Point mutations in a minibinder against dihydrolipoamide dehydrogenase

The target was a dihydrolipoamide dehydrogenase protein from Alphaproteobacteria.

Target sequence: MINSYNFPQSDIFIEGKSLSCHRSARLVFTDLDFSLQSGMAMMVRGANGSGKTSLLRILAGFLPISGGSLKRPETSSLYHYIGHQNALKKQKTVMENLSFWAAFHGNGMSSISPADILQAAGIDGLVDMKTAALSSGQQRRLALTRLIAAPRPIWLLDEPLNGLDDNGKDWLTDMAQAHLAQNGLIIAASHEQLSFTTHDLMIGGVKP

Starting binder sequence: NPVLDQFADVKDEDDFKRAFRRVVSEADEEGENDSDELDSLDQFLHQLGAMAEEAFKAGRSAAEVYGIAEWLLGP

This is the structural model for those sequences.
């Protein structure tokens, strides 16, 4: 369990008002309203193709909104983005992938050794293996180590449970609960119920 | 890799942004013929955009940002 989870950010507020989004000529969603602040975890629900991933990309600053207004921190280093794909170099070892992401995120922001990070993820015995030799669940665990290798206050998670067994899902839940307890913020798109979420946002449903 | 090649001659952040916007626009047009390969490219492009922005703000060079692109888009 990682207990010293510290990031140097004051309270964060994120708000969308009447948001709309297009991909080329296709309307993805419109009239989306939401708000959340530090300590909250919002689950984004909706059918495939309803714009869950597009919303996460907007929140990450990758996509512009087409209408409405969005209030969010603009500093990209406040965010972790974990997408559907693991962003792992499969011909590289487990340690090499961990090292690349740690170097990108600012070298040693965490006091936790690589060995302890891999042990927390349950993949410490695989340190020298090529990532291609890992199961899909082991690869997903490796991708999720980014969340603990460098502390950042905002987590944007796209289908974070996919590929994980029950132990892996418990591990993600433990990380998420610790993050929220340190006044972190989570926005996650999932087709499965996430036990750590405090609020829901439906995309593509009937508004009340 | 034709997508990665679009970034090979980037000399600064403005060059990168222009190349990136062109590649994303082309990927969106091809997304009408959805496939697993196109979904993966779309995710990696969005990750690249965020990582490049962060790297440039930290004072990293265009060559370093190309290295990130190579990591994400290369073999």
């Amino acid at each position: 369990m990682i207990n010293s989870y510290n990031f140097p950010q004051s309270d964060i507020f994120i708000e969308g008002k009447s948001l709309s989004c297009h991909r080329s000529a296709r309307l993805v969603f419109t009239d989306l309203d939401f708000s959340l602040q530090s300590g909250m975890a919002m689950m984004v629900r909706g059918a495939n193709g309803s714009g869950k991933t597009s919303l996460l990309r907007i929140l990450a600053g990758f996509l512009p909104i087409s209408g409405g207004s969005l209030k969010r921190p603009e500093t990209s280093s406040l965010y972790h983005y974990i997408g559907h794909q693991n962003a792992l170099k499969k011909q590289k070892t487990v340690m090499e992938n961990l090292s690349f992401w740690a170097a990108f995120h600012g070298n040693g922001m965490s006091s936790i050794s690589p060995a302890d990070i891999l042990q927390a993820a349950g993949i410490d015995g695989l340190v020298d293996m090529k990532t291609a030799a890992l199961s899909s669940g082991q690869q997903r665990r490796l991708a999720l180590t980014r969340l603990i290798a460098a502390p950042r206050p905002i987590w944007l998670l796209d289908e974070p449970l996919n590929g994980l067994d029950d132990n892996g899902k418990d591990w993600l839940t433990d990380m998420a609960q610790a993050h929220l307890a340190q006044n972190g913020l989570i926005i996650a798109a999932s087709h499965e119920q996430l036990s750590f979420t405090t609020h829901d946002l439906m995309i593509g449903g009937v508004k009340p | 890799n034709p997508v990665l090649d679009q970034f090979a001659d980037v000399k600064d952040e403005d060059d990168f942004k222009r190349a990136f916007r062109r590649v994303v626009s082309e990927a969106d047009e091809e997304g009408e013929n959805d496939s697993d390969e196109l979904d993966s490219l779309d995710q990696f492009l969005h990750q690249l955009g965020a990582m490049a922005e962060e790297a440039f703000k930290a004072g990293r060079s265009a060559a370093e940002v190309y290295g990130i692109a190579e990591w994400l888009l290369g073999p």

All structures and binding outcomes were computational predictions, and none was measured.

1. With E54I, in the binder's third helix, predicted binding improved greatly over the starting design. The glutamate had lain against target S77 and F104 and formed a salt bridge with R152, whereas isoleucine kept only the S77 contact. The binder also shifted: its V24 reached target F62 and its D36 hydrogen-bonded to target Q85, while its A50 and P75 lost their contacts with target F62 and K89, respectively. The gain may therefore have owed more to the new placement than to isoleucine's own contacts. This variant became the current lead.

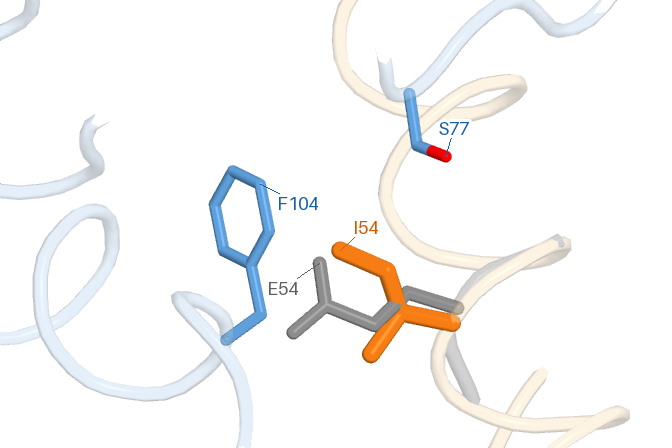
E54I near target S77 and F104 (blue), with the old side chain in gray, the new one in orange and the old binder laid onto the new pose. Dashes in these pictures mark polar contacts in a single prediction; the text follows the consensus of the predictions, so the two can differ.

2. The predicted interface for N33D, in a binder loop, was far worse than that of the current lead. Neither asparagine nor aspartate touched the target consistently, so the contacts did not explain the loss. The added charge may have disturbed an already acidic stretch of the binder. N33 was retained.

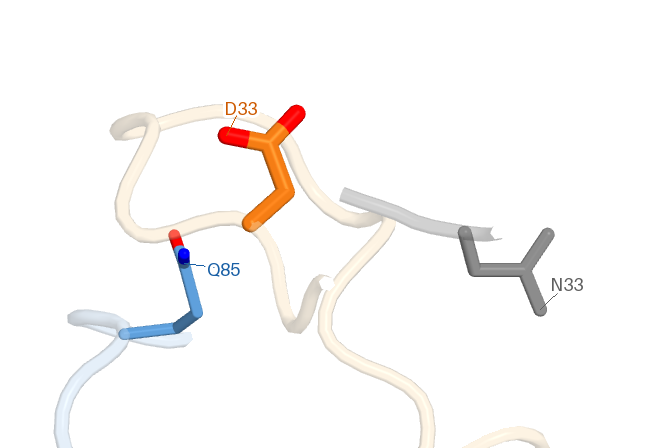
N33D and target Q85, with the old binder laid onto the new pose.

3. According to the model, binding after S40G, in the third helix, fell far below that of the current lead. Serine had only grazed target Q85 and A87, yet the variant could not be placed reliably on the target. Such slight contacts hardly accounted for the drop; more plausibly, the flexibility of glycine weakened the helix that carried much of the interface. Serine stayed.

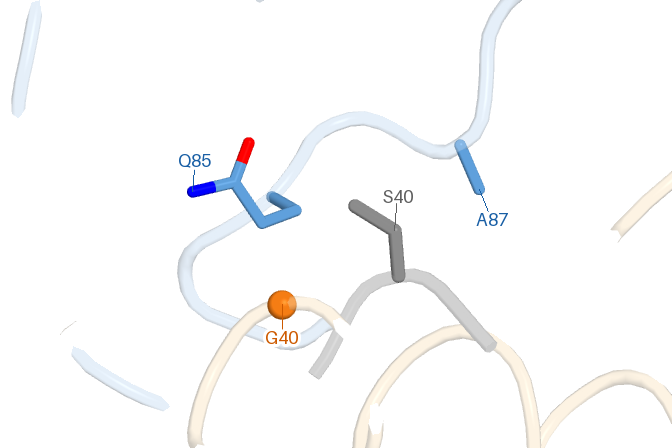
S40G beside target Q85 and A87.

4. D39L, one position earlier in that helix, amounted to a large predicted setback. The aspartate had rested against target H84 and Q85 and hydrogen-bonded to the backbone of both. With leucine, no dependable binding arrangement emerged. A leucine side chain cannot form hydrogen bonds, which suggested that this target loop needed a polar partner. The mutation was discarded.

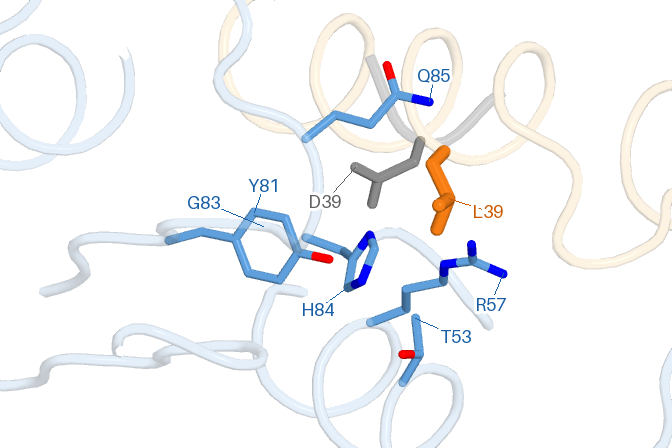
D39L among target T53, R57, Y81, G83, H84 and Q85.

5. With H46W present in the third helix, the binder's hold was expected to loosen sharply. Histidine had fitted against target F62, Y79 and Y81 and made a hydrogen bond to the Y79 backbone. The tryptophan variant had no well-defined position on the target, perhaps because its fused rings were too bulky for the space among these aromatic residues. The current lead was unchanged.

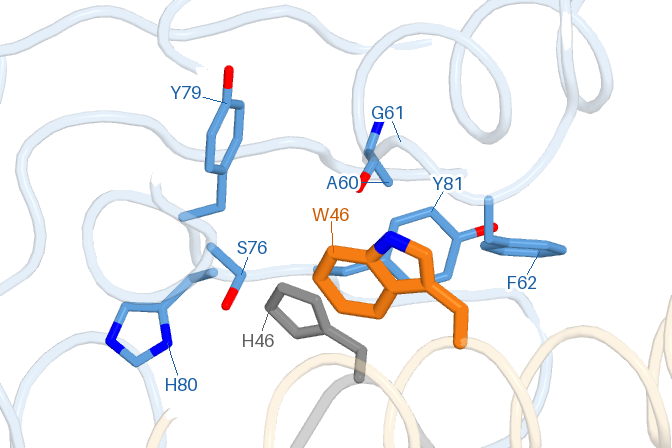
H46W with target residues including F62, Y79, H80 and Y81.

6. The M51W variant, also altered in the third helix, was predicted to bind far less tightly than the current lead. Methionine had nestled against target F100 and F104, while tryptophan left the binder's placement uncertain. A slender, flexible side chain could probably adapt to the two phenylalanines in a way that a broad, rigid ring could not. M51 was kept.

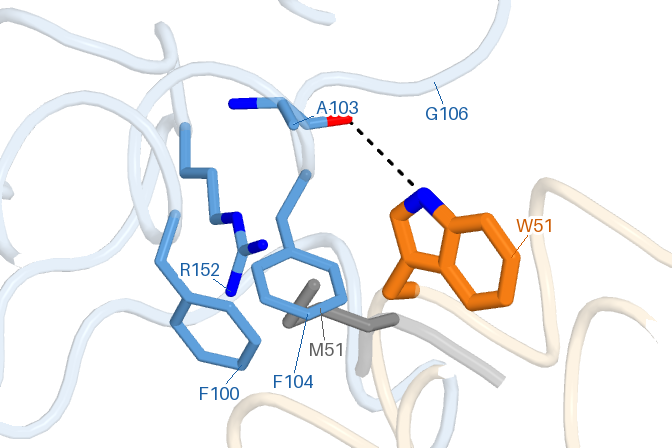
M51W near target F100, A103, F104, G106 and R152.

7. In the case of D28V, in the second helix, predicted binding improved. The aspartate had formed salt bridges with target R23 and R57, whereas valine only brushed target F62, L63 and P64. Meanwhile, binder D34 took up a salt bridge with target R23. Valine may have suited the neighboring hydrophobic loop, with D34 making up part of the lost charge pairing. D28V joined E54I in the current lead.

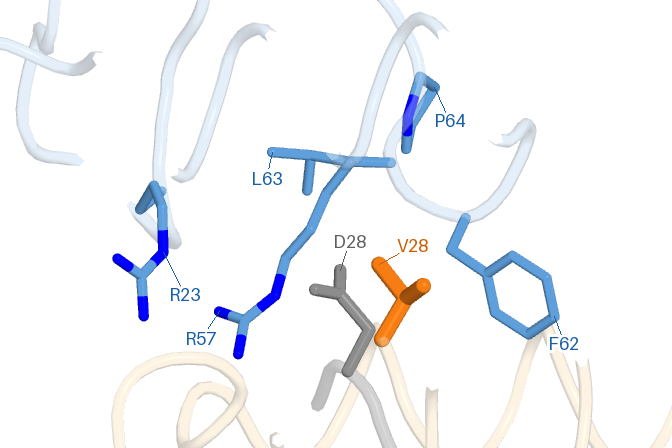
D28V with target R23, R57, F62, L63 and P64.

8. For F20S, also in the second helix, the modelled interface was much poorer than that of the current lead. Phenylalanine had made only glancing contact with target F62, but the serine variant found no convincing fit. That contact alone seemed too small to explain the result, and the ring may also have supported the binder's own hydrophobic core. F20 remained.

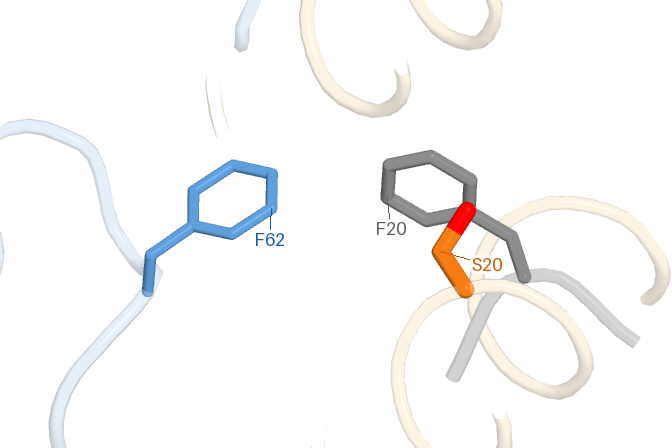
F20S and target F62, with the variant laid onto the earlier design's pose.

9. Modelled binding moved steeply downward after H46N. Histidine had still been in contact with target F62, Y79 and Y81, including the hydrogen bond to the Y79 backbone, and with asparagine the complex could not be predicted with confidence. Since tryptophan had also fared badly, the site appeared to favor a ring of moderate size, for which a small polar amide was no substitute. Histidine was again retained.

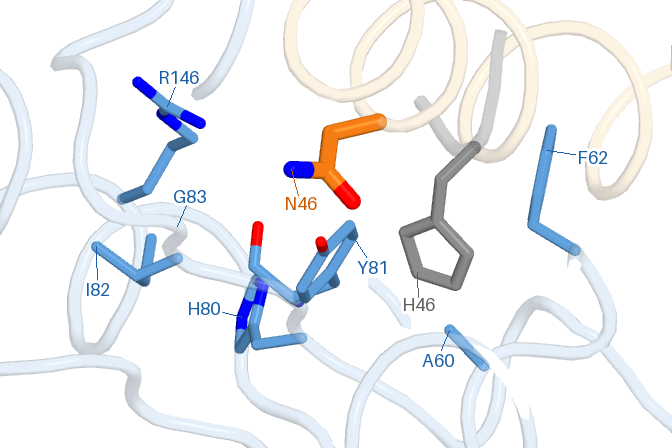
H46N near target F62, H80, Y81 and R146, with the variant laid onto the earlier design's pose.

10. D42L, in the third helix, was a predicted improvement. Aspartate had formed a salt bridge with target R57 and touched F62; leucine lay against both. Elsewhere, binder Q43 gained a hydrogen bond to target R146 and binder I54 met target F104, although binder L45 lost contact with target F62. Nonpolar packing against the phenylalanine and the arginine side chain, together with these adjustments, apparently outweighed the lost salt bridge. D42L was carried forward with E54I and D28V.

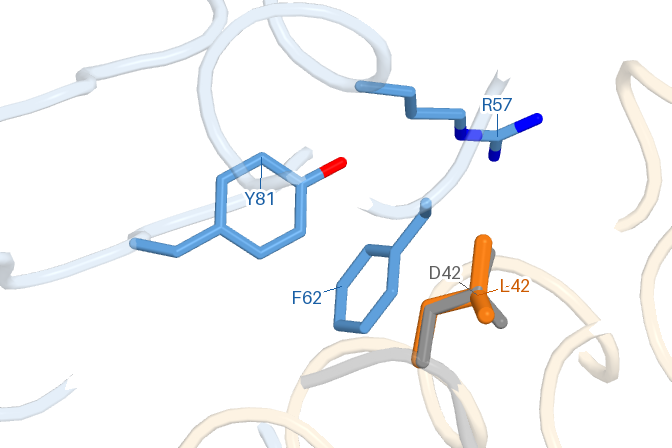
D42L beside target R57, F62 and Y81.

11. Once V24W was placed in the second helix, the binder's grip was predicted to loosen. Valine had sat against target F62. Tryptophan kept that contact, reached target G61 and hydrogen-bonded to its backbone, but binder V28 lost its packing against target L63. The larger residue may have eased the helix away from this loop, at a cost its new contacts did not repay. The mutation was not adopted.

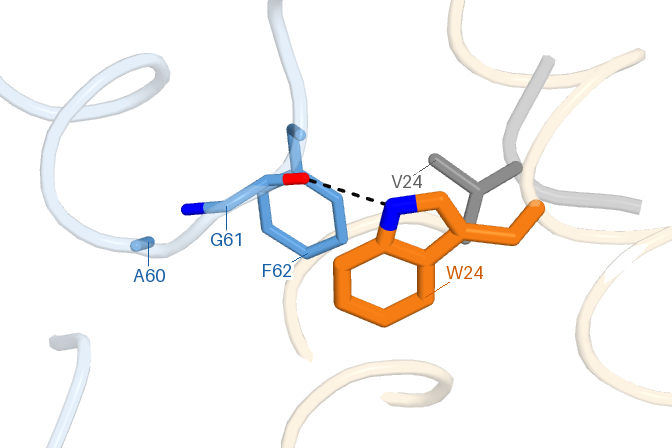
V24W next to target A60, G61 and F62.

12. The H46Y variant was computed to bind about as tightly as the current lead. At this step histidine touched target F62, Y79, H80 and Y81. Tyrosine kept all but H80, added A60 and S76, and hydrogen-bonded to the S76 backbone. Binder W71 also gained contact with target E96, while binder Q47 parted from target R146. A single aromatic ring thus seemed to be what the site favored, with the extra contacts bringing no clear benefit. H46 stayed in the current lead.

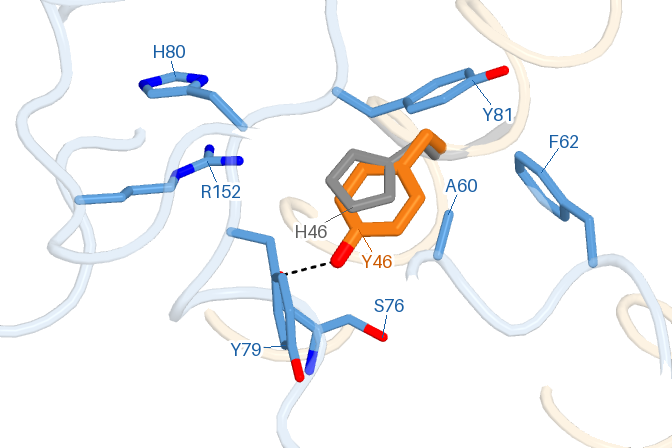
H46Y among target A60, F62, S76, Y79, H80 and Y81.

13. As for I54V, predicted binding was essentially unaffected. Isoleucine had contacted target S77, F104 and G106, whereas the shorter valine reached only G106, and binder Q47 again lost contact with target R146. This tolerance suggested that the earlier gain at this position came more from exchanging glutamate for a nonpolar residue than from the exact fit of isoleucine. I54 was retained.

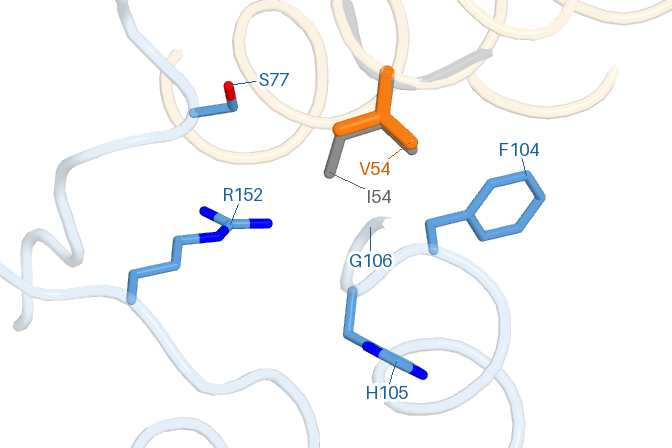
I54V with target S77, F104, H105, G106 and R152.

14. The computed interface for F44Y, in the third helix, was roughly equal to that of the current lead. Phenylalanine had lain along target A87, L88 and K89. Tyrosine preserved the A87 and K89 contacts and exchanged packing against L88 for a hydrogen bond to its backbone, while binder L45 regained target F62. The ring common to both residues probably did most of the work. The mutation was not carried forward.

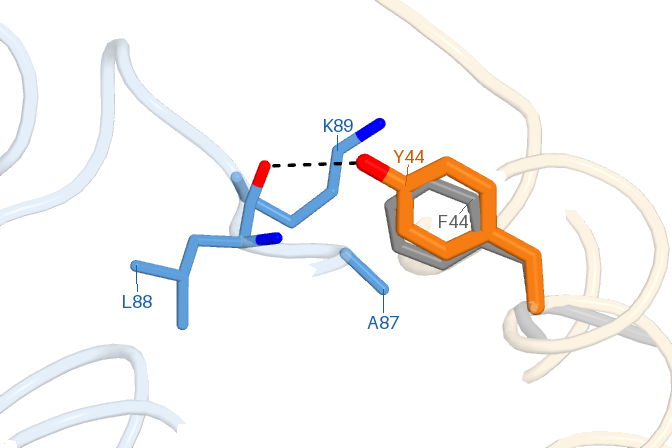
F44Y alongside target A87, L88 and K89.

15. In the model, binding after G49Q, further along the same helix, moved neither clearly up nor down. Glycine had scarcely reached target S76, whereas glutamine leaned on it and formed a hydrogen bond. The neighboring binder residue A50 lost its own contact with that serine, so one interaction may simply have replaced another. G49 was left in place.

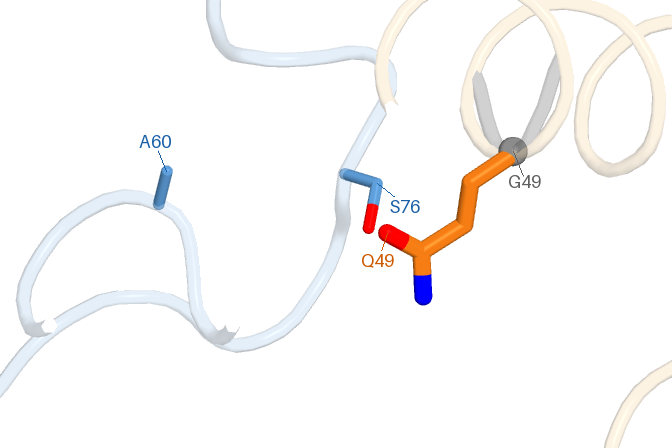
G49Q near target A60 and S76.

16. D36Q, near the start of the third helix, was predicted to be a neutral change. Aspartate had both touched target Q85 and hydrogen-bonded to it, while glutamine kept the contact without the bond. That hydrogen bond therefore seemed to contribute little, perhaps because water could serve equally well. The current lead kept D36.

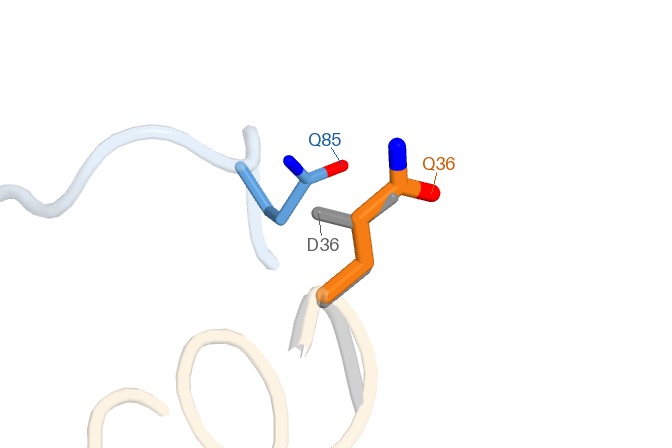
D36Q beside target Q85.

The best design overall carried D28V, D42L and E54I. It was predicted to bind far better than the starting design, and its interface was modelled with confidence.

Final binder sequence: NPVLDQFADVKDEDDFKRAFRRVVSEAVEEGENDSDELDSLLQFLHQLGAMAEIAFKAGRSAAEVYGIAEWLLGP

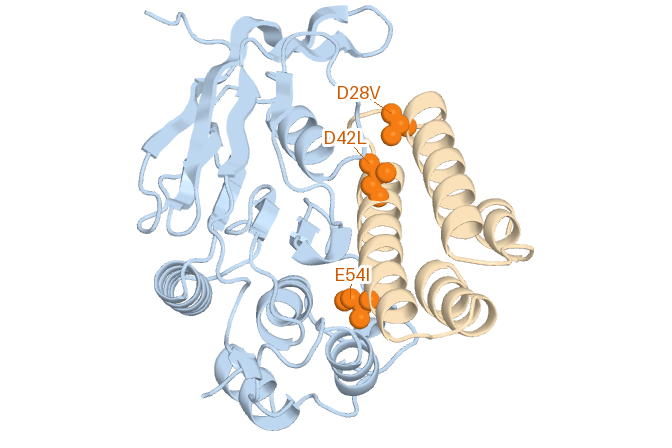
The whole final complex, with the target in pale blue, the binder in pale orange and the side chains that differ from the start as orange spheres.

The predictions favored a binder whose third helix combined polar anchoring with closely sized packing. In the final complex, binder D39 and Q43 hydrogen-bonded to the backbone of the target loop from G83 to Q85, and replacing D39 with leucine was very costly. Binder position 46 did best with a single aromatic ring, histidine or tyrosine, among target F62, Y79 and Y81. Position 44 accepted phenylalanine or tyrosine along target A87 to K89. Methionine at binder position 51 suited target F100, W101 and F104, a surface also covered by I68, W71 and L72 of the binder's fourth helix, although those three were never varied.

Around these anchors, the predictions favored modest aliphatic side chains over acidic ones, even at the expense of salt bridges: valine at binder position 28 beside target L63, leucine at 42 against target R57 and F62, and isoleucine or valine at 54 near target G106. Binder F20 and V24 added to the hydrophobic cover of target F62. The changes to avoid were tryptophan at binder positions 24, 46 and 51, asparagine at 46, and F20S, N33D and S40G, which were damaging even though those residues had little or no steady target contact when mutated. New hydrogen bonds from binder positions 24, 44, 46 and 49 were not enough to strengthen predicted binding.